# Nanobody substitutions against the RQC P-site tRNA stabilizing factor

The target is the RQC P-site tRNA stabilizing factor: MRLDKYLKVSRLIKRRTVANEACDAGRVMINGRPAKASADIKPGDSITISFGNREVKVEVLSVQETVRKEEAKEMFRYL

The starting nanobody, numbered sequentially like the target: QVQLQESGGGLVQPGGSLTLSCAASGYTISDLTMGWFRQAPGKENEGVAAIIFDDGSTTYADSVKGRFTISRDNAKDTVYLRMNSLKPEDTAIYYCASDEIRAPFGSAYRYWGQGTQVTVSS

Modelled complex:
């Protein structure tokens, strides 16, 4: 699944355009490396999102094209 | 750019009530995680309450559960913190904060207001 789509579907970011802009700005890493919005995401991957002087780290648990919003929080866990 | 402005702080007696407001501009609050944080004298900043995007999920610190309520008015782009049964331990500067990312409860957010003082004293 594309990284920007994953961020939106998992509801880590509400809007896909905001997810895409974060990737383009170099604020998103997969497994410790900067990643483009088009990068592929799979279960077991680590995503780091940087904002301000802080970052959010998650492990990818599942990748599904569509999920209910109640299920979206089960697609990842915070690290 | 998200800009946040708190209001409603003040001096209140123990057991009293106060409602804080946070007006947001530059973004629609239904697209943001919104939260309240506080910093008591000599203590670390701590998360108080959060409300997530448009799904209305709320989370509270254990120390305020049952006493504080976070809510929002999307038409006014305003978030509220209703504080009941106030204690001297609730004395702090209260900050409104927001983020485009669903961050863990209590973690720092991207955008912050200037803060409003709440003092609970007899």
């Amino acid at each position: 699944m594309r990284l920007d789509k994953y961020l939106k579907v998992s509801r880590l970011i509400k809007r896909r355009t905001v997810a895409n802009e974060a990737c383009d700005a170099g604020r998103v890493m997969i497994n410790g490396r900067p990643a483009k919005a088009s990068a592929d995401i799979k279960p077991g991957d680590s995503i780091t999102i940087s904002f301000g002087n802080r970052e959010v780290k998650v492990e990818v648990l599942s990748v599904q094209e569509t999920v209910r919003k109640e299920e979206a929080k089960e697609m990842f866990r915070y690290l | 750019q998200v800009q946040l402005q708190e209001s409603g702080g003040g001096l209140v007696q123990p057991g009293g009530s106060l409602t804080l407001s946070c007006a947001a501009s530059g973004y629609t609050i239904s697209d943001l995680t919104m939260g309240w944080f506080r910093q008591a004298p000599g203590k670390e900043n701590e998360g108080v309450a959060a409300i997530i995007f448009d799904d209305g999920s709320t989370t509270y610190a254990d120390s305020v559960k049952g006493r504080f309520t976070i809510s929002r008015d999307n038409a006014k782009d305003t978030v509220y913190l209703r504080m009941n049964s106030l204690k001297p331990e609730d004395t702090a500067i209260y900050y409104c904060a927001s983020d485009e990312i669903r961050a863990p409860f209590g973690s720092a957010y991207r955008y912050w207001g200037q803060g409003t003082q709440v003092t609970v004293s007899s």

All structures and binding outcomes here are computed predictions, not measurements.

## E100T and R102Y

With E100T and R102Y in CDR3, the mutant is predicted to fall far below the starting design. E100 lies against target V18, while R102 pairs its backbone with target L12 and hydrogen-bonds to the backbone of Y78. No reliable pose emerges for the mutant, so its contacts cannot explain the loss.

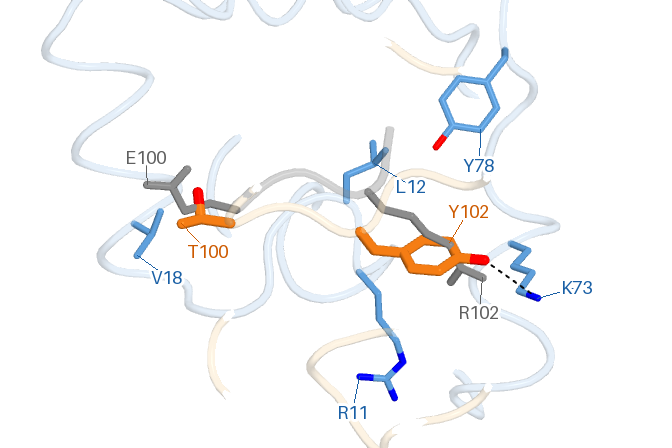
R102Y and E100T near target R11, L12, V18 and Y78, with old side chains gray, new ones orange and target residues blue. In every panel, a dashed line is a polar contact in that particular model; only those that persist from model to model count as bonds in the text.

## Y27L and F53Y

The predicted effect of Y27L and F53Y on affinity is detrimental. In CDR1, Y27 only grazes target V18, and leucine finds no lasting partner. In CDR2, F53 rests on target R11, I13 and K14. Tyrosine adds hydrogen bonds to this loop's backbone, but the I13 contact goes, as does binder D54's salt bridge to K14, perhaps outweighing the gain.

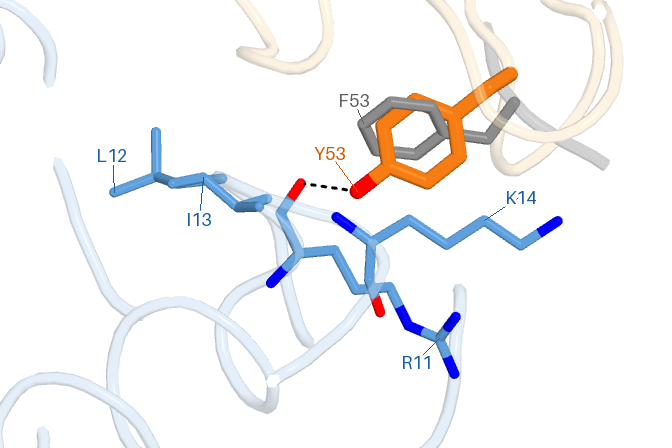
F53Y beside target R11, L12, I13 and K14.

## I101M and P104L

I101M with P104L yields a binder expected to grip the target far less firmly. These CDR3 positions cover hydrophobic surface, I101 on target I13, I49 and F51, and P104 on V56 and Y78. The mutant has no dependable pose. Both replacements stay nonpolar, so lost shape or proline rigidity may be responsible.

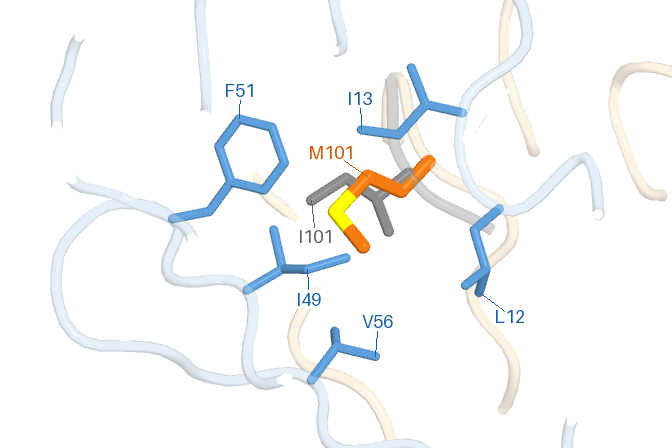
I101M among target L12, I13, I49, F51 and V56.

## Y27D and D54E

The mutant carrying Y27D and D54E underperforms the running best, still the starting design, in the prediction. D27 makes no stable contact. In CDR2, D54 forms salt bridges with target R11 and K14, whereas the longer glutamate merely lies against K14 and K69. Keeping the charge seems insufficient when its reach changes.

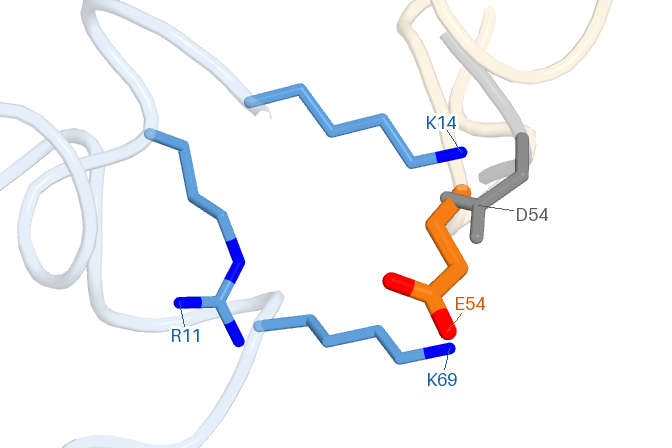
D54E with target R11, K14 and K69.

## S30D and I101F

For S30D with I101F, the computed effect on affinity is beneficial. In CDR1, S30 has no regular partner, but aspartate gains a salt bridge and a backbone hydrogen bond with target K14. F101 keeps the isoleucine's contacts and extends to target L7, L12, A22 and R27. Charge pairing and fuller burial may both contribute, and this mutant becomes the running best.

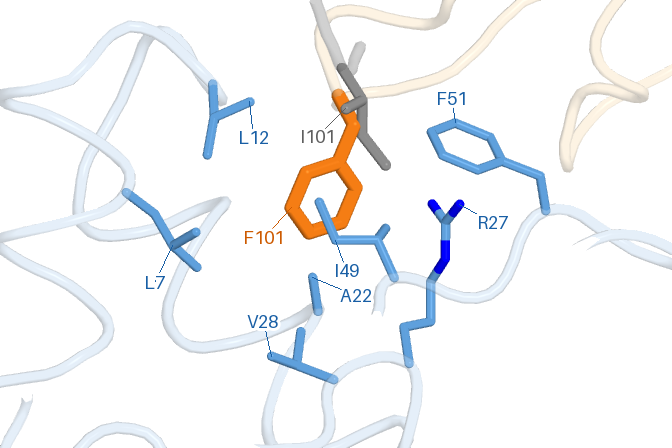
I101F among target L7, L12, A22, R27, I49 and F51.

## D30K and D99Y

D30K and D99Y give a binder predicted to hold the target much more weakly than the running best. D30 pairs with target K14, and D99 in CDR3 pairs with target R27 while touching F51. No trustworthy pose is found. Removing two acids and placing lysine by a basic loop plausibly spoils the charge match.

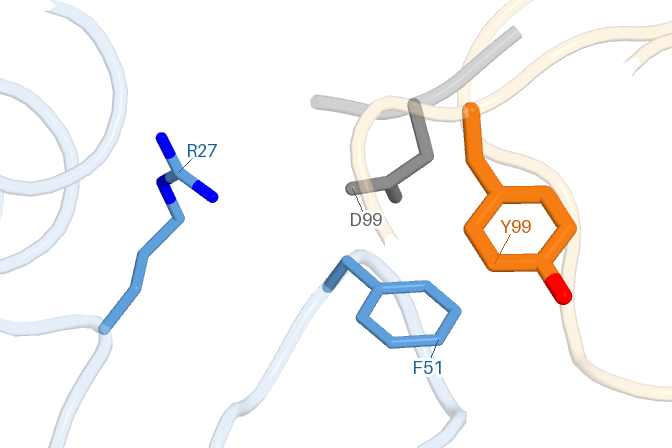
D99Y near target R27 and F51.

## F53W and D99L

Against the running best, F53W with D99L is predicted to underperform. Tryptophan retains target I13 and K14 and adds L12. Leucine keeps the contact with target F51 but cannot replace the salt bridge to R27. Binder Y27 also loses target V18 and E21, so the extra nonpolar bulk appears to be poor compensation.

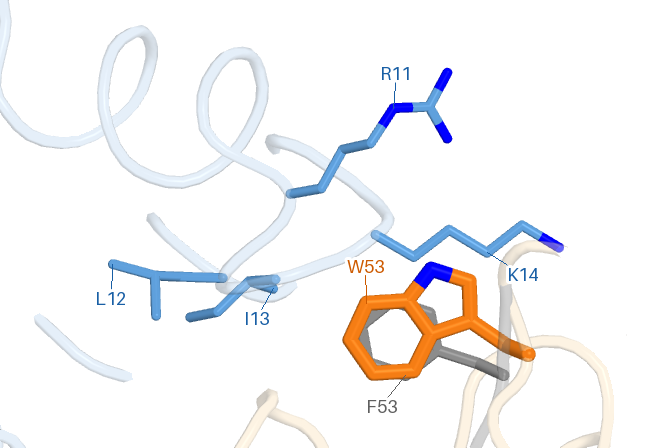
F53W beside target R11, L12, I13 and K14.

## F53Y and F101Y

The expected effect of F53Y and F101Y on affinity is strongly detrimental. Each adds a hydroxyl, one to the ring on target I13 and K14, the other to the ring among L7, L12, I49 and F51. Burying a polar group in the latter site could be costly, but without a credible pose this remains conjecture.

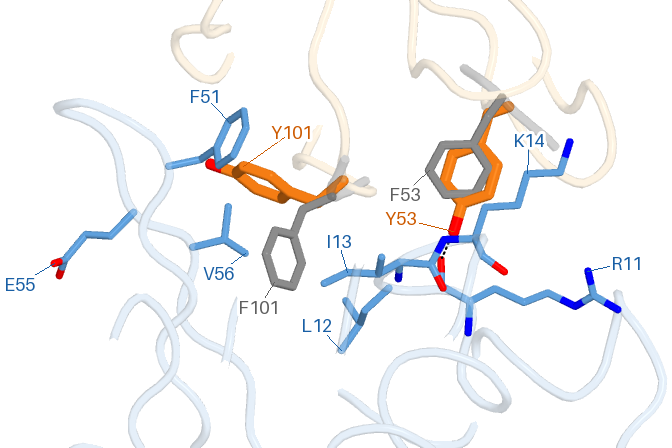
F101Y and F53Y near target L12, I13, K14, F51 and V56.

## F53L and F101I

F53L with F101I produces a binder whose modelled grip is far weaker than that of the running best. Leucine gives up the ring's hold on target I13 and K14. Isoleucine keeps I49 and F51 and reaches V56, but leaves the rest of the phenylalanine's site. The pose shifts, possibly because two anchors shrink together.

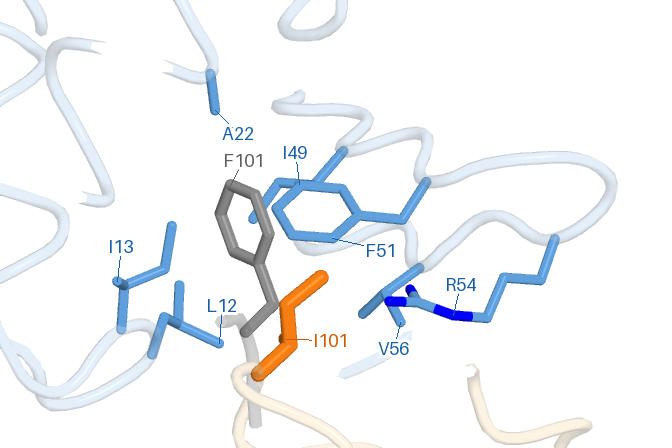
F101I among target L12, I13, A22, I49, F51 and V56.

## F53M and A108L

The pair F53M and A108L stands far below the running best in the prediction. A flexible chain replaces the ring on target I13 and K14, and a larger residue replaces a CDR3 alanine that only brushes target F51 and N53. The modelled pose is too uncertain to show which matters.

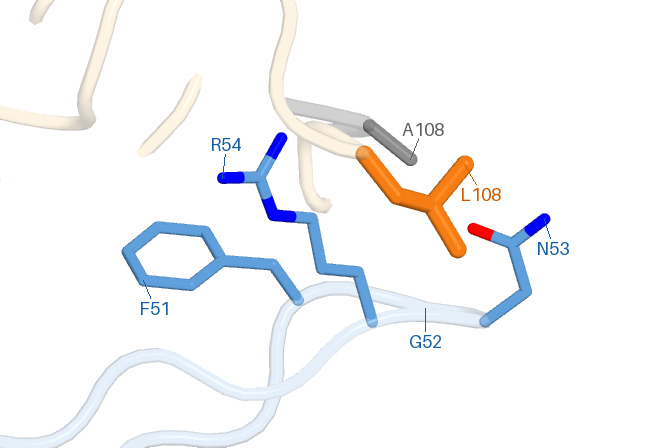
A108L, overlaid on the earlier design's pose, near target F51, G52, N53 and R54.

## D30W and E100F

For D30W and E100F, the predicted effect on affinity is severely detrimental. D30 forms a salt bridge with target K14, and E100 forms one with R27 while resting on V18. The mutant lacks a convincing pose. Large rings may fit poorly here, and neither can replace a salt bridge.

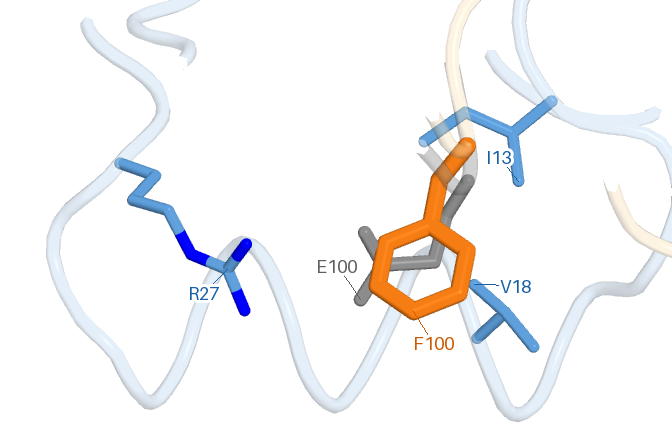
E100F near target I13, V18 and R27.

## D31K and D54S

D31K with D54S yields a binder predicted to grip far more loosely than the running best. D31 in CDR1 pairs with target K14 and R15, and D54 now pairs with K69. No secure pose results, consistent with reversing one charge and erasing another opposite a positive surface.

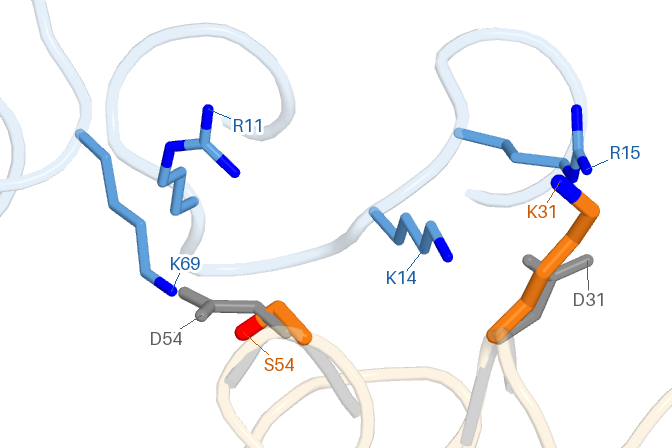
D54S and D31K, overlaid on the earlier design's pose, near target R11, K14, R15 and K69.

## S57D and E100I

The mutant with S57D and E100I is computed to outperform the running best. S57 in CDR2 has no consistent contact, whereas aspartate pairs with target K69, and binder D54 switches from K69 to K14. Isoleucine stays on target V18, a suitable nonpolar partner, though the salt bridges from E100 to R27 and D30 to K14 disappear. Neither substitution can be credited alone, and both are carried forward.

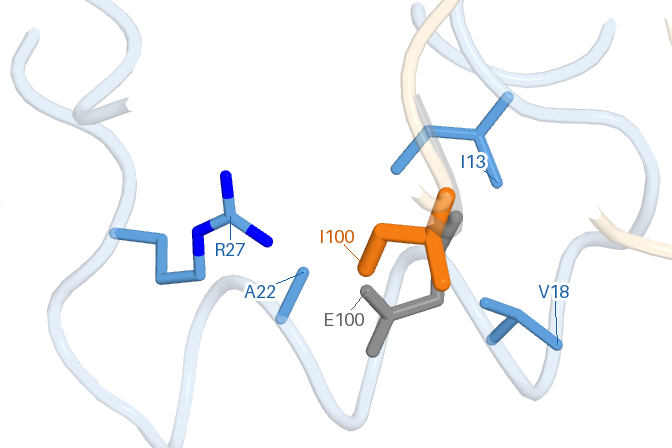
E100I near target I13, V18, A22 and R27.

## F101I and R110M

The modelled effect of F101I and R110M on affinity is beneficial. In CDR3, methionine keeps the arginine's contact with target F51 and removes a positive charge next to target R27, probably easing repulsion. The pose shifts, with I101 lying on target I49, F51, R54 and V56, and binder D30 pairing with R15. F101I lost ground alongside F53L, so its value seems to depend on context. This mutant becomes the running best.

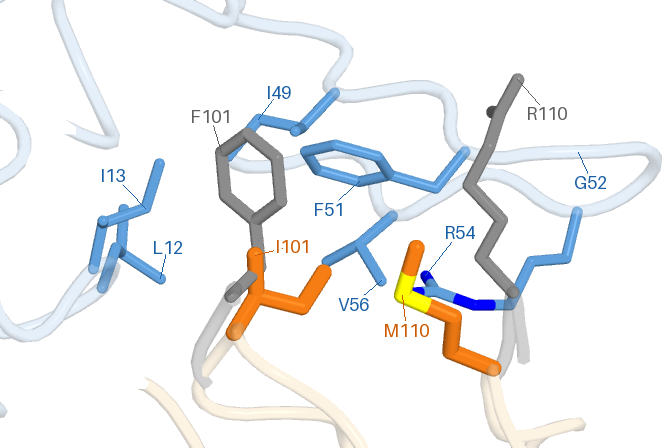
F101I and R110M with target I13, I49, F51, R54 and V56.

## A103L and A108S

A103L with A108S gives a binder expected to hold on much less firmly than the running best. In CDR3, A103 skims target Y78, while leucine settles against V56. Position 108 hardly reaches target R54 as either residue. In CDR1, I29 and D30 lose their hold on target K14, R15 and V18, suggesting that local packing comes at a distant cost.

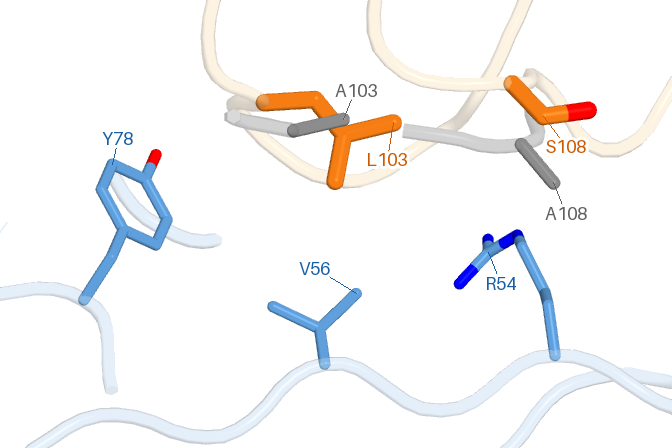
A103L and A108S near target R54, V56 and Y78.

## D54E and D99S

In the prediction, D54E with D99S underperforms the running best. D54 forms a salt bridge with target R11 and a backbone hydrogen bond with K69, but glutamate only grazes K14 and K69. Serine forfeits D99's salt bridge to target R54. The two lost ion pairs are a likely explanation.

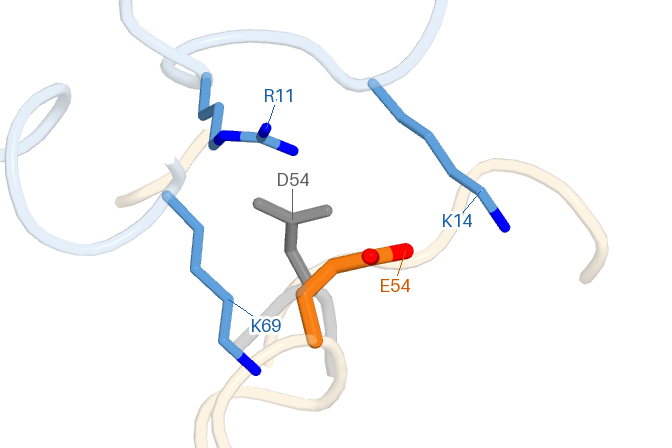
D54E with target R11, K14 and K69.

## F53V and A103L

The computed effect of F53V and A103L on affinity is heavily detrimental. F53 has no persistent contact in the running best, and valine scarcely reaches target R11 and K14. L103 again meets target V56, the pose shifts, and CDR1 loses contacts with I13, K14 and V18. The repeated pattern casts suspicion on A103L, although it is never tested alone.

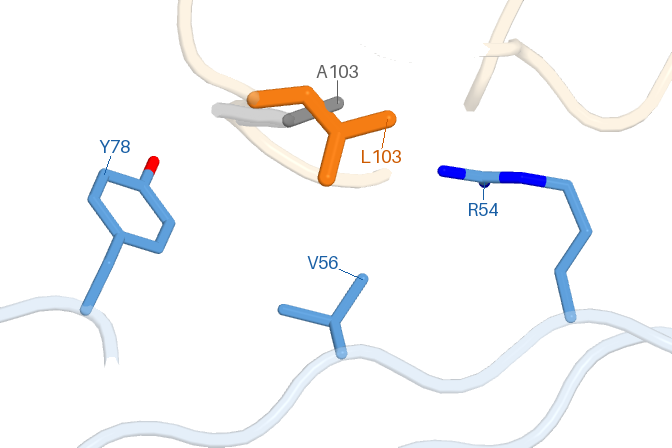
A103L near target R54, V56 and Y78.

## What the target wants from a binder

The best design overall carries S30D, S57D, E100I and R110M, with position 101 back to isoleucine. It has a confidently modelled interface and is predicted to bind far better than the start.

Its sequence is: QVQLQESGGGLVQPGGSLTLSCAASGYTIDDLTMGWFRQAPGKENEGVAAIIFDDGDTTYADSVKGRFTISRDNAKDTVYLRMNSLKPEDTAIYYCASDIIRAPFGSAYMYWGQGTQVTVSS

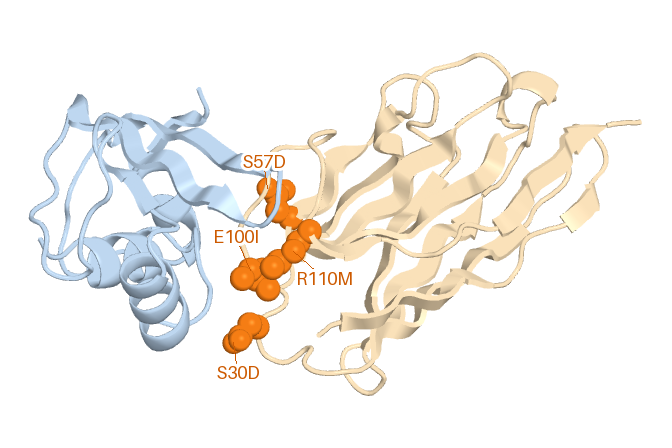
The final complex, with the target pale blue, the binder pale orange and side chains that differ from the start as orange spheres.

The predictions favor a nonpolar CDR3 core on the target's strands, with I100 and M110 on target F51, I101 across I49, F51 and V56, and P104 on V56 and Y78. Phenylalanine also serves at 101 in another pose. R102 adds backbone pairing with target L12, while CDR1 holds the same loop through I29 and L32.

Around this core, the predictions favor aspartates facing basic residues: binder D30 with target R15, D54 with R11, D57 with K73 and D99 with R54. They disfavor mutants that put lysine at 30 or 31, lengthen or neutralize D54, remove the acid at 99 or enlarge A103. Every mutant replacing F53 also fares worse, although its final contacts do not explain why. Because substitutions always come in pairs, these preferences are inferences about individual positions.